# Antibody mutations against a Streptomyces Fido domain-containing protein

Target, a Fido domain-containing protein from Streptomyces: MFGAELYPTLHDKAAALLHSVARNHALIDGNKRTAWLAMRVFLRFNGAGADTAPPPVSVAGPFVEEVAQDLLDVPAIAKRLSDWFPLP

Starting antibody Fv (numbered sequentially, with H: and L: marking its heavy and light chain residues): VH: EVQLLESGGGLVQPGGSLRLSCAASGFTFSDYVMAWVRQAPGKGLEWVSRISRDGLGKHYADSVKGRFTISRDNSKNTLYLQMNSLRAEDTAVYYCAGIGYSVINEDDFGYSSQMDHWGQGTLVTVSS VL: DIQMTQSPSSLSASVGDRVTITCRASQSINSYLAWYQQKPGKAPKLLIYKASNLHTGVPSRFSGSGSGTEFSLTISGLQPDDFATYYCQQNFNKYLTFGQGTKVEIK

Predicted starting complex, target first:
């Protein structure tokens, strides 16, 4: 699913995961939360965001909606995720 | 009070260019996806273009692709539409619209987006 | 590309009537549909979002229903203020397609 150099940074990989899950299931209400959680677990497993509070649902929800509507590409998603979940 | 104020419309010959602006106030502009919607005289609404909150995601109706460019300046609370190679069929009132997000079900990340805010429109006439 | 088709194109009704406008999508859009009202010479305004949710300040005589490919807007107890053209609009994908509109005329 993730090619070796297609998504070079950790946040690029997390963004690709969020993009794939949200858009493949974006139009069933429950899969947006699943996409967010899958991305969160991936980043947490790899040590990102350990020292920062995650955004509240009132911020994360509209963002995931933008992703589900194909409004953001992977680099744009990755930029936002790196701000919220930085590496130590 | 929310306001969206379009400007830059006018009369132009086919092949010409115009730049529309939409000044926003009364809400946090950078939290909104923005769009242009047009309406030809006596006709229905036609979506033209939309732009993501950060300005990086830009999308166009097929009828305007390659001719129109949407942009925004979040520091000036302003949305733009650069219209090039104008055609008679581009004659319309052009509305600026703000796309807001509404909570449906927080437990499922249930949010909806829809055009909450509309400007008064600016008329573009493309005629010989 | 998702096509949105409204019916009827126009209707006439009396004050107090129940009227229903339908909107059909060329493919499933789940519940990603909004309804807008436009009065002559004015900008559209939002009525219904996510198929069935009433926007703030919209009278309760307006209601929306449907999912998948078929949707309806119902006005229960039509008022003179409801003379307008109504548009459905999908927001399922990056293209925000409107239906062609339904003009409601009050006798």
């Amino acid at each position: 699913m993730f090619g070796a150099e297609l998504y070079p940074t950790l946040h690029d990989k997390a963004a690709a995961l969020l993009h794939s899950v949200a858009r493949n299931h974006a139009l069933i209400d429950g899969n947006k939360r699943t996409a967010w959680l899958a991305m969160r677990v991936f980043l947490r497993f790899n040590g990102a965001g350990a020292d920062t509070a995650p955004p509240p649902v009132s911020v994360a929800g509209p963002f995931v909606e933008e992703v589900a509507q194909d409004l953001l590409d992977v680099p744009a998603i990755a930029k936002r995720l790196s701000d919220w979940f930085p590496l130590p | 009070e929310v306001q969206l104020l379009e400007s830059g419309g006018g009369l132009v010959q086919p092949g010409g260019s115009l730049r529309l602006s939409c000044a926003a106030s009364g809400f946090t502009f950078s939290d909104y996806v923005m769009a242009w919607v047009r309406q030809a005289p006596g006709k229905g609404l036609e979506w033209v273009s939309r732009i993501s909150r950060d300005g990086l995601g830009k999308h166009y109706a097929d009828s305007v692709k390659g001719r129109f460019t949407i942009s925004r300046d979040n520091s000036k609370n302003t949305l733009y539409l650069q219209m090039n190679s104008l055609r008679a069929e581009d004659t319309a009132v052009y509305y600026c619209a703000g796309i807001g997000y509404s909570v449906i079900n927080e437990d499922d990340f249930g949010y909806s987006s829809q055009m909450d805010h509309w400007g008064q429109g600016t008329l573009v006439t493309v005629s010989s | 590309d998702i096509q949105m088709t409204q019916s009827p194109s126009s209707l006439s009704a009396s004050v107090g009537d129940r009227v229903t406008i339908t909107c059909r999508a060329s493919q499933s859009i789940n519940s990603y549909l909004a309804w807008y009202q436009q009065k002559p010479g004015k900008a559209p305004k939002l009525l219904i979002y996510k198929a069935s949710n009433l926007h703030t300040g919209v009278p309760s005589r307006f209601s929306g229903s449907g999912s998948g490919t078929e949707f309806s807007l119902t006005i229960s107890g039509l008022q003179p203020d409801d003379f307008a053209t109504y548009y459905c609009q999908q927001n399922f994908n990056k293209y925000l397609t409107f239906g062609q509109g339904t003009k409601v005329e009050i006798k």

All structures and mutation effects were computed, and none was measured experimentally.

## H:Arg53Asn and L:Asn93His

Asparagine in place of H:Arg53, with histidine in place of L:Asn93, left predicted affinity about unchanged, and the starting design remained the parent. In CDR-H2, the arginine had formed a salt bridge with target Glu66 but lay near target Arg80, so losing the attraction may have been offset by relieving repulsion. Either residue at L:93 only grazed target Gln69.

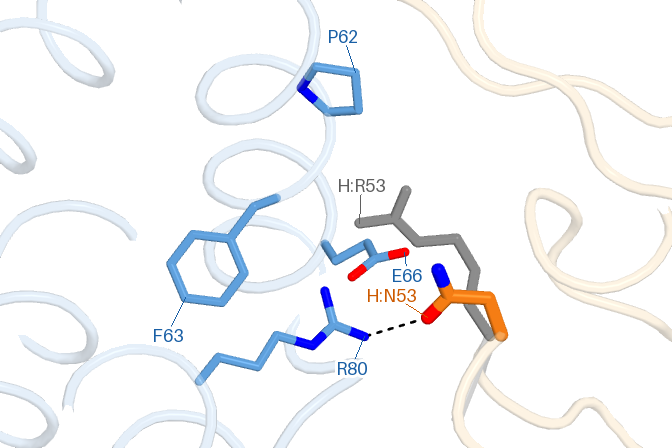
Asparagine in place of H:Arg53 near Glu66 and Arg80, with the old side chain gray, the new one orange and target residues blue. Here and below, any dashes link polar atoms that lie close in one sampled model; a bond that most other predictions lack is treated as absent in the text.

## H:Asp54Arg and H:Phe109Tyr

With arginine in place of H:Asp54 and tyrosine in place of H:Phe109, the variant underperformed badly in silico and could not be positioned reliably. The aspartate had paired with target Arg80, which arginine would repel. The CDR-H3 phenylalanine had filled a pocket lined by target Lys32, Arg33, Trp36, Val57, Ala60, Gly61 and Val64, where a hydroxyl might not fit. Either mutation could have been responsible.

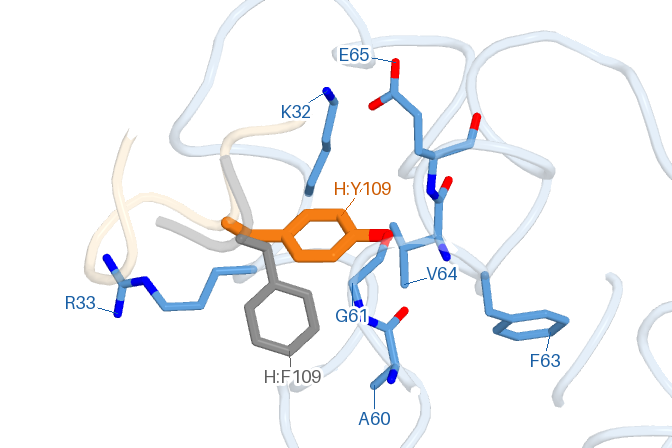
Tyrosine in place of H:Phe109 near Lys32, Arg33, Ala60 and Val64, with the variant laid onto the parent's pose.

## H:Tyr101His and H:Ser113Arg

Histidine in place of H:Tyr101 and arginine in place of H:Ser113, both in CDR-H3, lowered predicted affinity. The tyrosine had rested on Pro62 and Glu65 of a target helix, whereas histidine retained only Pro62. Arginine gained a salt bridge to Glu65, but gave up the serine's hydrogen bond to Gln69 and approached the positive Lys32.

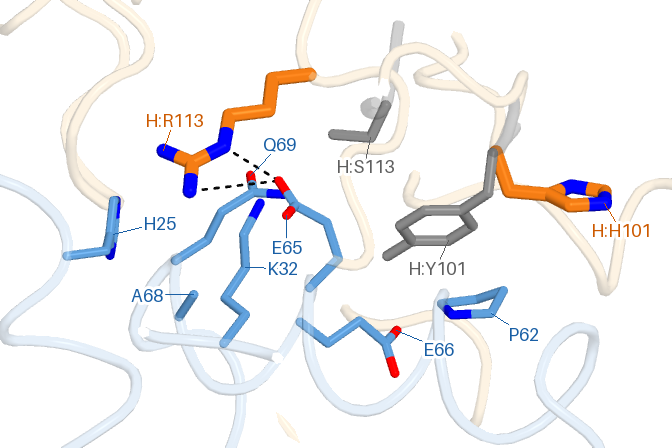
Histidine in place of H:Tyr101 and arginine in place of H:Ser113, with Lys32, Pro62, Glu65 and Gln69.

## H:Leu56Trp and H:His59Asp

The modelled interaction weakened with tryptophan in place of H:Leu56 and aspartate in place of H:His59. These CDR-H2 positions lost their packing against target Ala76 and Leu71, respectively. The aspartate also brought a negative charge near target Asp70, whose salt bridge with L:Lys94 disappeared.

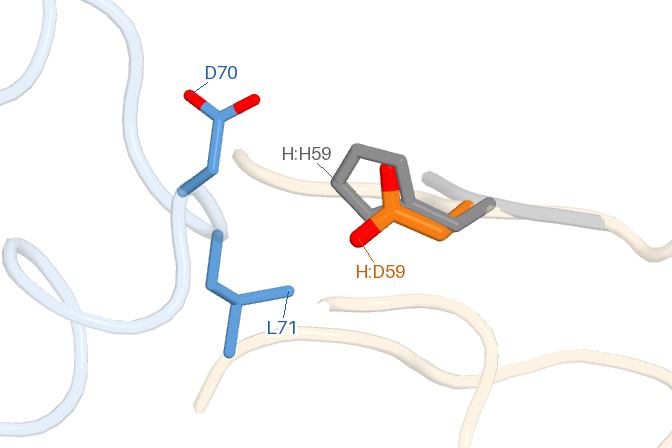
Aspartate in place of H:His59 beside Asp70 and Leu71.

## H:Tyr111Trp and L:Tyr32Asn

The variant with tryptophan in place of H:Tyr111 and asparagine in place of L:Tyr32 outperformed the parent in silico and replaced it. Tryptophan gave up a hydrogen bond to the backbone of target Val57, but extended this CDR-H3 position's packing from Gly61 and Pro62 to Ser58 and Glu65. In CDR-L1, asparagine lost the tyrosine's hydrogen bonds to Lys32 and the Ala26 backbone. Broader coverage of the helix plausibly outweighed these losses, although neither mutation was tested alone.

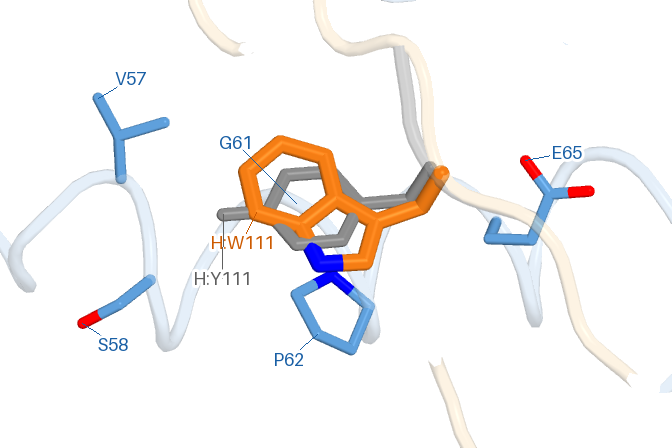
Tryptophan in place of H:Tyr111 with Val57, Ser58, Gly61, Pro62 and Glu65.

## H:Tyr101Ser and H:Ser113Asn

Predicted affinity fell with serine in place of H:Tyr101 and asparagine in place of H:Ser113. The small serine reached target Pro62 but not Glu65, and the asparagine did not reproduce the hydrogen bond to Gln69. H:Val33 also lost its packing on Leu71, suggesting a looser fit nearby.

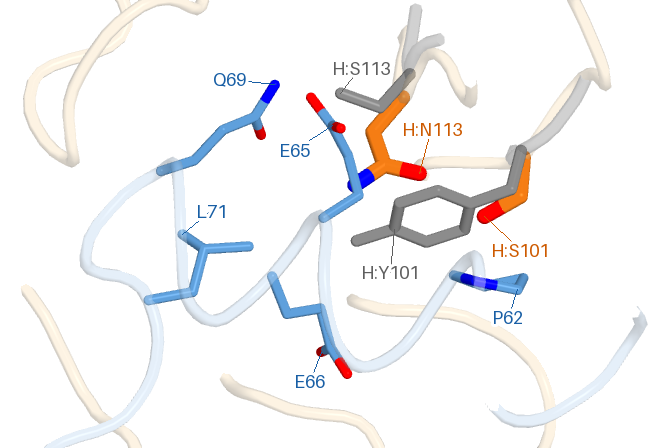
Serine in place of H:Tyr101 and asparagine in place of H:Ser113, near Pro62, Glu65, Glu66 and Gln69.

## H:Tyr101Arg and H:Trp111Arg

Arginine in place of both H:Tyr101 and H:Trp111 made the modelled interaction far weaker, with no dependable binding geometry. Both rings had lain against target Pro62 and Glu65. Although this helix is acidic, flexible positive side chains apparently could not substitute for the flat aromatic surfaces.

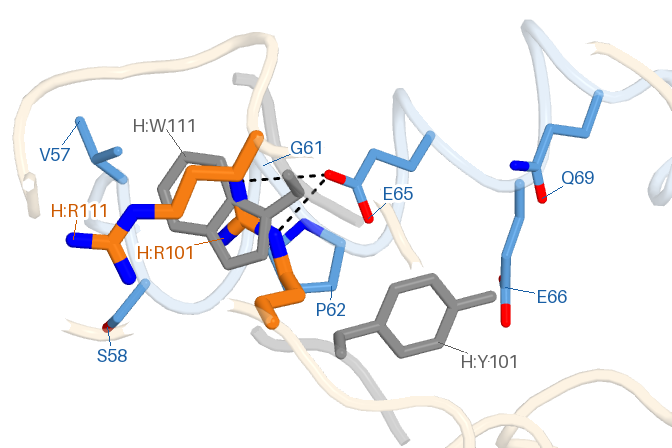
Arginine in place of H:Tyr101 and H:Trp111, with Gly61, Pro62, Glu65 and Glu66.

## H:Tyr101Arg and H:Glu106Ile

A variant carrying arginine in place of H:Tyr101 and isoleucine in place of H:Glu106 had much lower predicted affinity, and its placement was uncertain. The CDR-H3 glutamate had packed against target Val57. Arginine at H:101 was shared with the preceding variant, making it a likely contributor, though an effect of isoleucine could not be excluded.

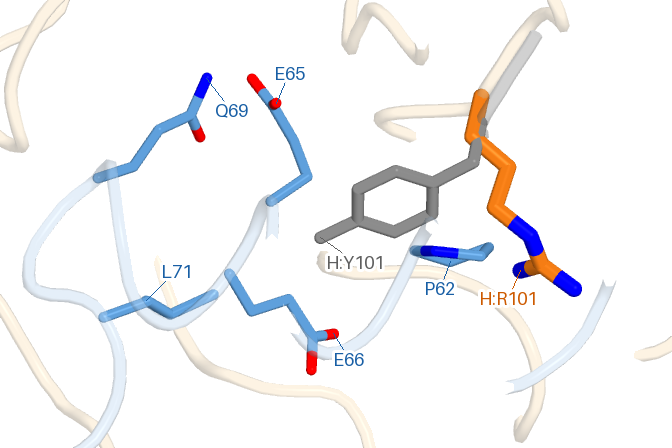
Arginine in place of H:Tyr101 near Pro62, Glu65, Glu66 and Gln69.

## H:Asp108Gly

Glycine in place of H:Asp108 underperformed in silico. The aspartate had made only marginal contact with target Asp29 and Arg33, so lost direct contacts explained little. Glycine may have made CDR-H3 more flexible, consistent with H:Glu106 slipping off Val57.

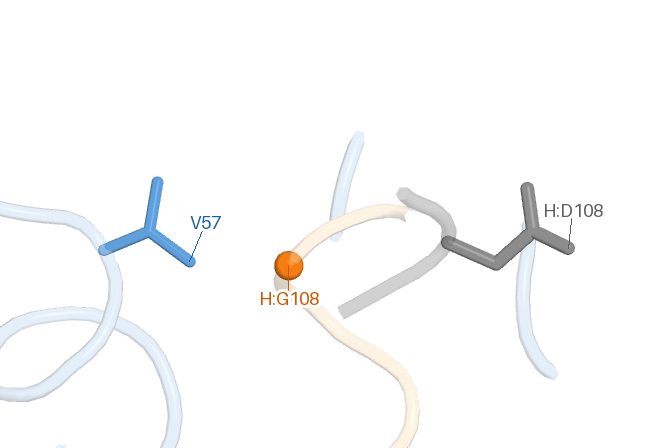
Glycine in place of H:Asp108 near Val57, with the parent laid onto the new pose.

## L:Asn91Asp

Aspartate in place of L:Asn91 made little difference to predicted affinity and was not kept. This CDR-L3 position bonded to target Gln69 through its backbone, which probably explained its tolerance. A new hydrogen bond from H:Tyr101 to Gln69 brought no evident benefit.

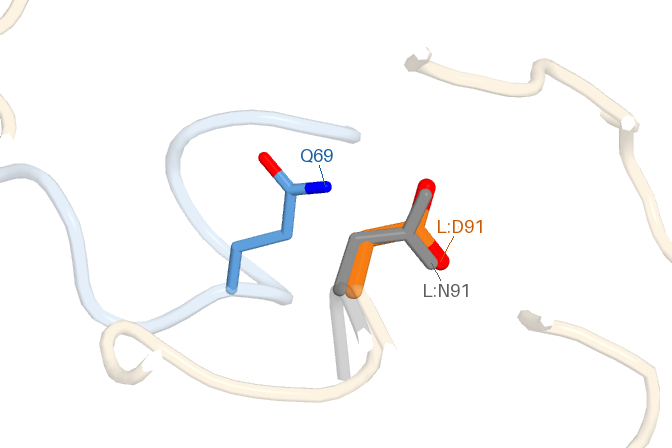
Aspartate in place of L:Asn91 beside Gln69.

## H:Asp54Gly and H:Phe109Trp

Glycine in place of H:Asp54, together with tryptophan in place of H:Phe109, weakened the modelled interaction. The salt bridge to target Arg80 was gone. Tryptophan stayed in the pocket but lost Lys32 and Val57, suggesting a poorer fit for the larger ring. H:Leu56 and H:Glu106 also lost their packing, and the two mutations' effects could not be separated.

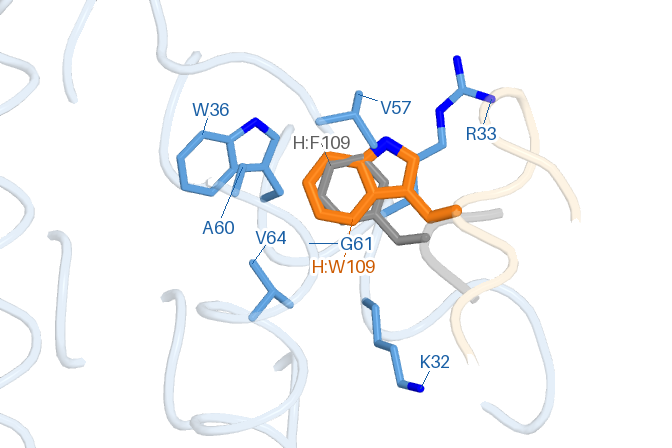
Tryptophan in place of H:Phe109 among Lys32, Arg33, Trp36, Val57 and Val64.

## H:Asp108Asn

With asparagine in place of H:Asp108, the variant matched the parent in silico and was not adopted. It brushed target Asp29 and Arg33 just as aspartate had. Taken with the glycine result, this suggested that having a side chain here mattered more than its charge.

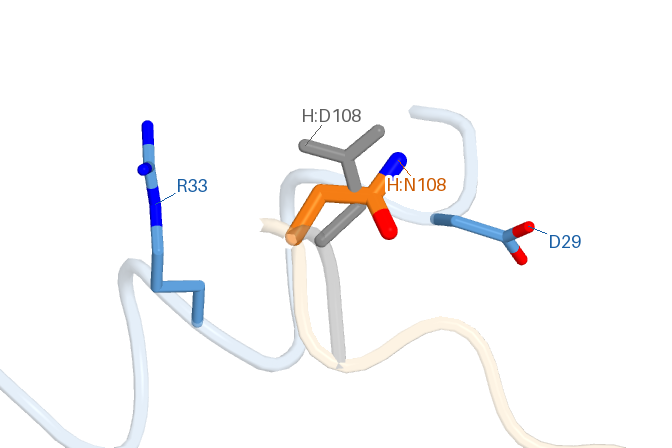
Asparagine in place of H:Asp108 near Asp29 and Arg33.

## L:Lys50Arg

Predicted affinity held steady with arginine in place of L:Lys50, and the parent was retained. Both side chains put a positive charge from CDR-L2 near target Lys32, so the likely repulsion persisted.

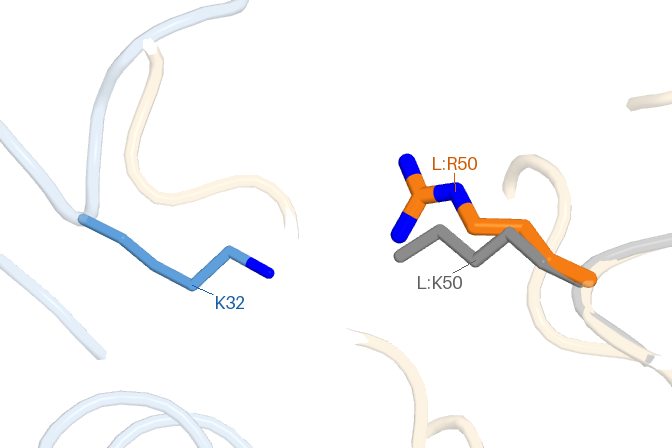
Arginine in place of L:Lys50 near Lys32.

## H:Ser52Leu and H:Tyr101Leu

The variant with leucine in place of both H:Ser52 and H:Tyr101 underperformed in silico. In CDR-H2, leucine added target Leu72 to the existing Leu71 contact, but H:Val33 and H:Leu56 lost their packing, possibly through crowding. Leucine at H:101 kept Pro62 and lost Glu65, suggesting that hydrophobicity alone did not replace the ring.

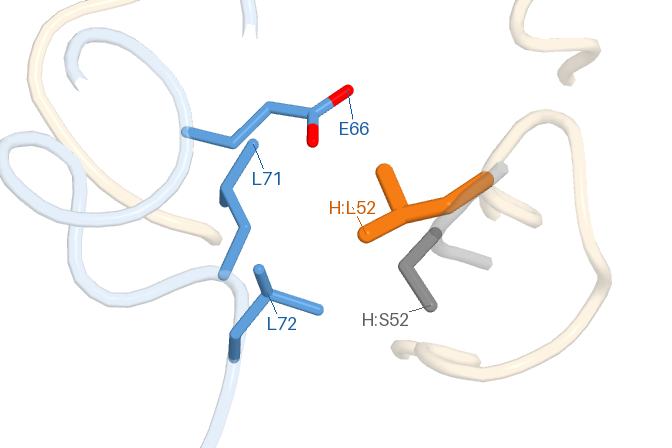
Leucine in place of H:Ser52 with Glu66, Leu71 and Leu72.

## H:Tyr101Phe

Phenylalanine in place of H:Tyr101 raised predicted affinity, and this variant became the parent. The ring kept target Pro62 and Glu65 and added Glu66. H:Arg50 gained a hydrogen bond to Gln69, H:Arg53 packed against Pro62, and L:Lys50 formed a salt bridge with Asp29. Removing the hydroxyl probably let the ring settle better while preserving a shape that histidine, serine, arginine and leucine lacked.

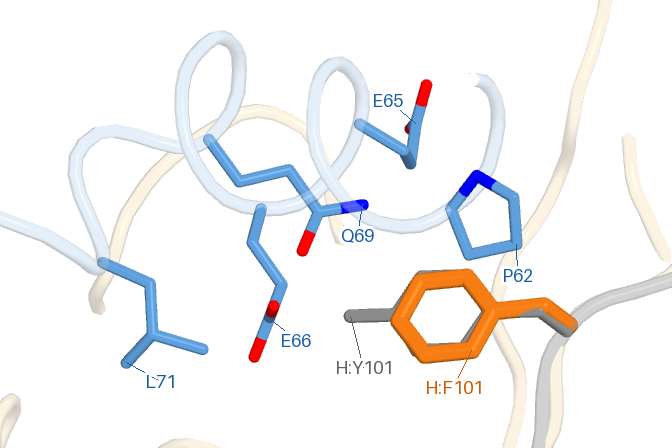
Phenylalanine in place of H:Tyr101 against Pro62, Glu65 and Glu66.

## H:Leu56Trp

On its own, tryptophan in place of H:Leu56 gave a weaker modelled interaction. Leucine had packed on target Ala76, whereas the bulkier ring found no stable contact, and the salt bridge from L:Lys94 to Asp70 was again lost. Tryptophan could therefore have accounted for at least part of the earlier decline seen alongside aspartate at H:59.

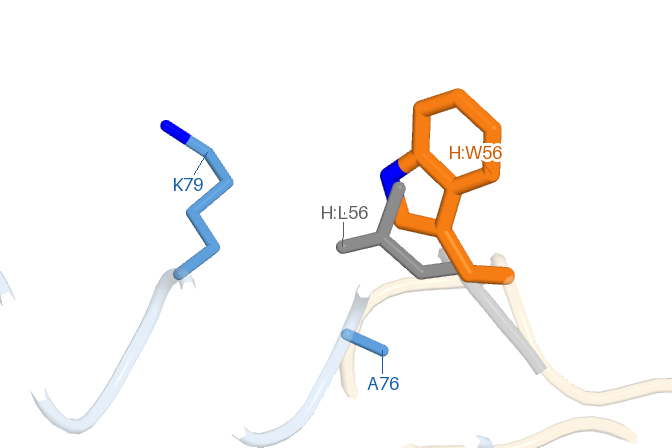
Tryptophan in place of H:Leu56 near Ala76 and Lys79.

## L:Asn32Ile and L:Asn93Ile

Isoleucine in place of both L:Asn32 and L:Asn93 left the modelled interaction about as strong, and neither mutation was carried forward. Both asparagines had been peripheral. L:Ile93 packed against target Gln69, while L:Ile32 made no lasting contact and H:His59 lost a hydrogen bond to the Leu71 backbone. These changes may have cancelled out.

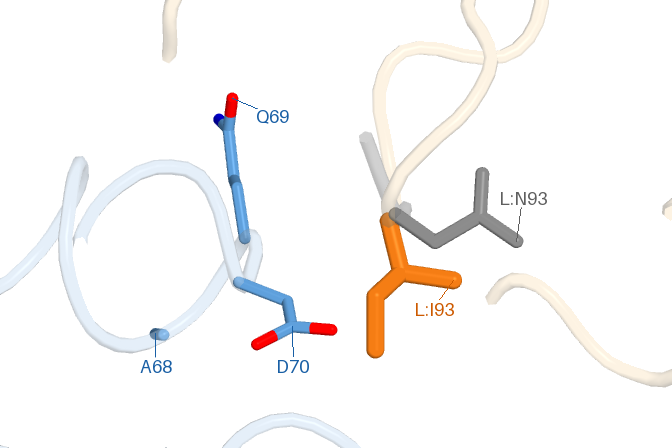
Isoleucine in place of L:Asn93 with Ala68, Gln69 and Asp70.

## H:Phe109Asp

Predicted affinity dropped sharply with aspartate in place of H:Phe109. The aspartate packed only against target Gly30 and Lys32, abandoning Arg33, Trp36, Val57, Ala60, Gly61 and Val64. Despite the basic residues lining it, the pocket appeared to need a nonpolar ring rather than a complementary charge.

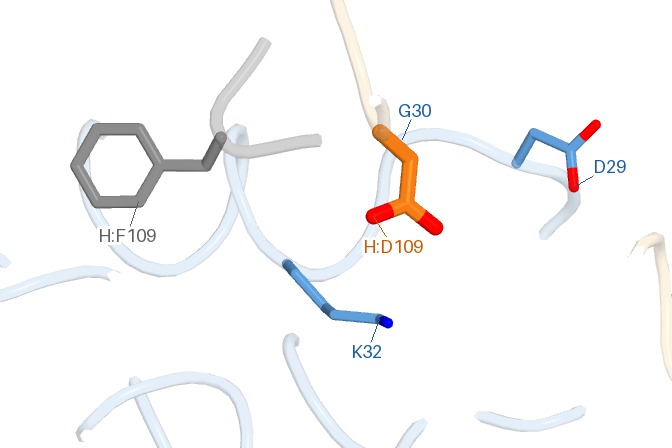
Aspartate in place of H:Phe109 near Asp29, Gly30 and Lys32, with the parent laid onto the new pose.

## The best design and the target's preferences

The best design carried tryptophan in place of H:Tyr111, asparagine in place of L:Tyr32 and phenylalanine in place of H:Tyr101. It far outperformed the starting design in silico, although its predicted interface was only moderately confident.

Final sequence: VH: EVQLLESGGGLVQPGGSLRLSCAASGFTFSDYVMAWVRQAPGKGLEWVSRISRDGLGKHYADSVKGRFTISRDNSKNTLYLQMNSLRAEDTAVYYCAGIGFSVINEDDFGWSSQMDHWGQGTLVTVSS VL: DIQMTQSPSSLSASVGDRVTITCRASQSINSNLAWYQQKPGKAPKLLIYKASNLHTGVPSRFSGSGSGTEFSLTISGLQPDDFATYYCQQNFNKYLTFGQGTKVEIK

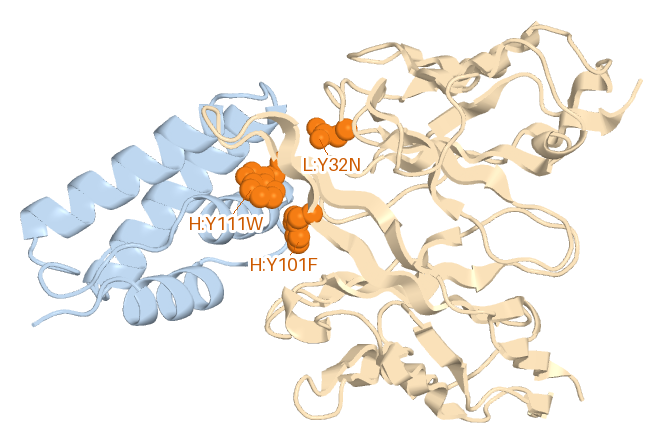
The final complex, with the target pale blue, the binder pale orange and the side chains that differ from the start as orange spheres.

The predictions favored an aromatic core in CDR-H3: phenylalanine at H:109 in the pocket by target Trp36 and Val64, with phenylalanine at H:101 and tryptophan at H:111 covering the helix around Pro62 and Glu65. They also favored leucine at H:56 against Ala76. Paired mutations gave less direct support for aspartate at H:54 opposite Arg80, serine at H:113 bonding to Gln69, and serine at H:52 and histidine at H:59 beside Leu71. The substitutions tried at H:53, L:50, L:91 and L:93 appeared to be tolerated, as did asparagine at H:108.

The predictions argued against charged or small replacements for the core rings, even where nearby target charges looked complementary, and against tryptophan at H:56 or glycine at H:108. Overall, they favored closely fitting nonpolar surfaces bordered by well-placed polar contacts.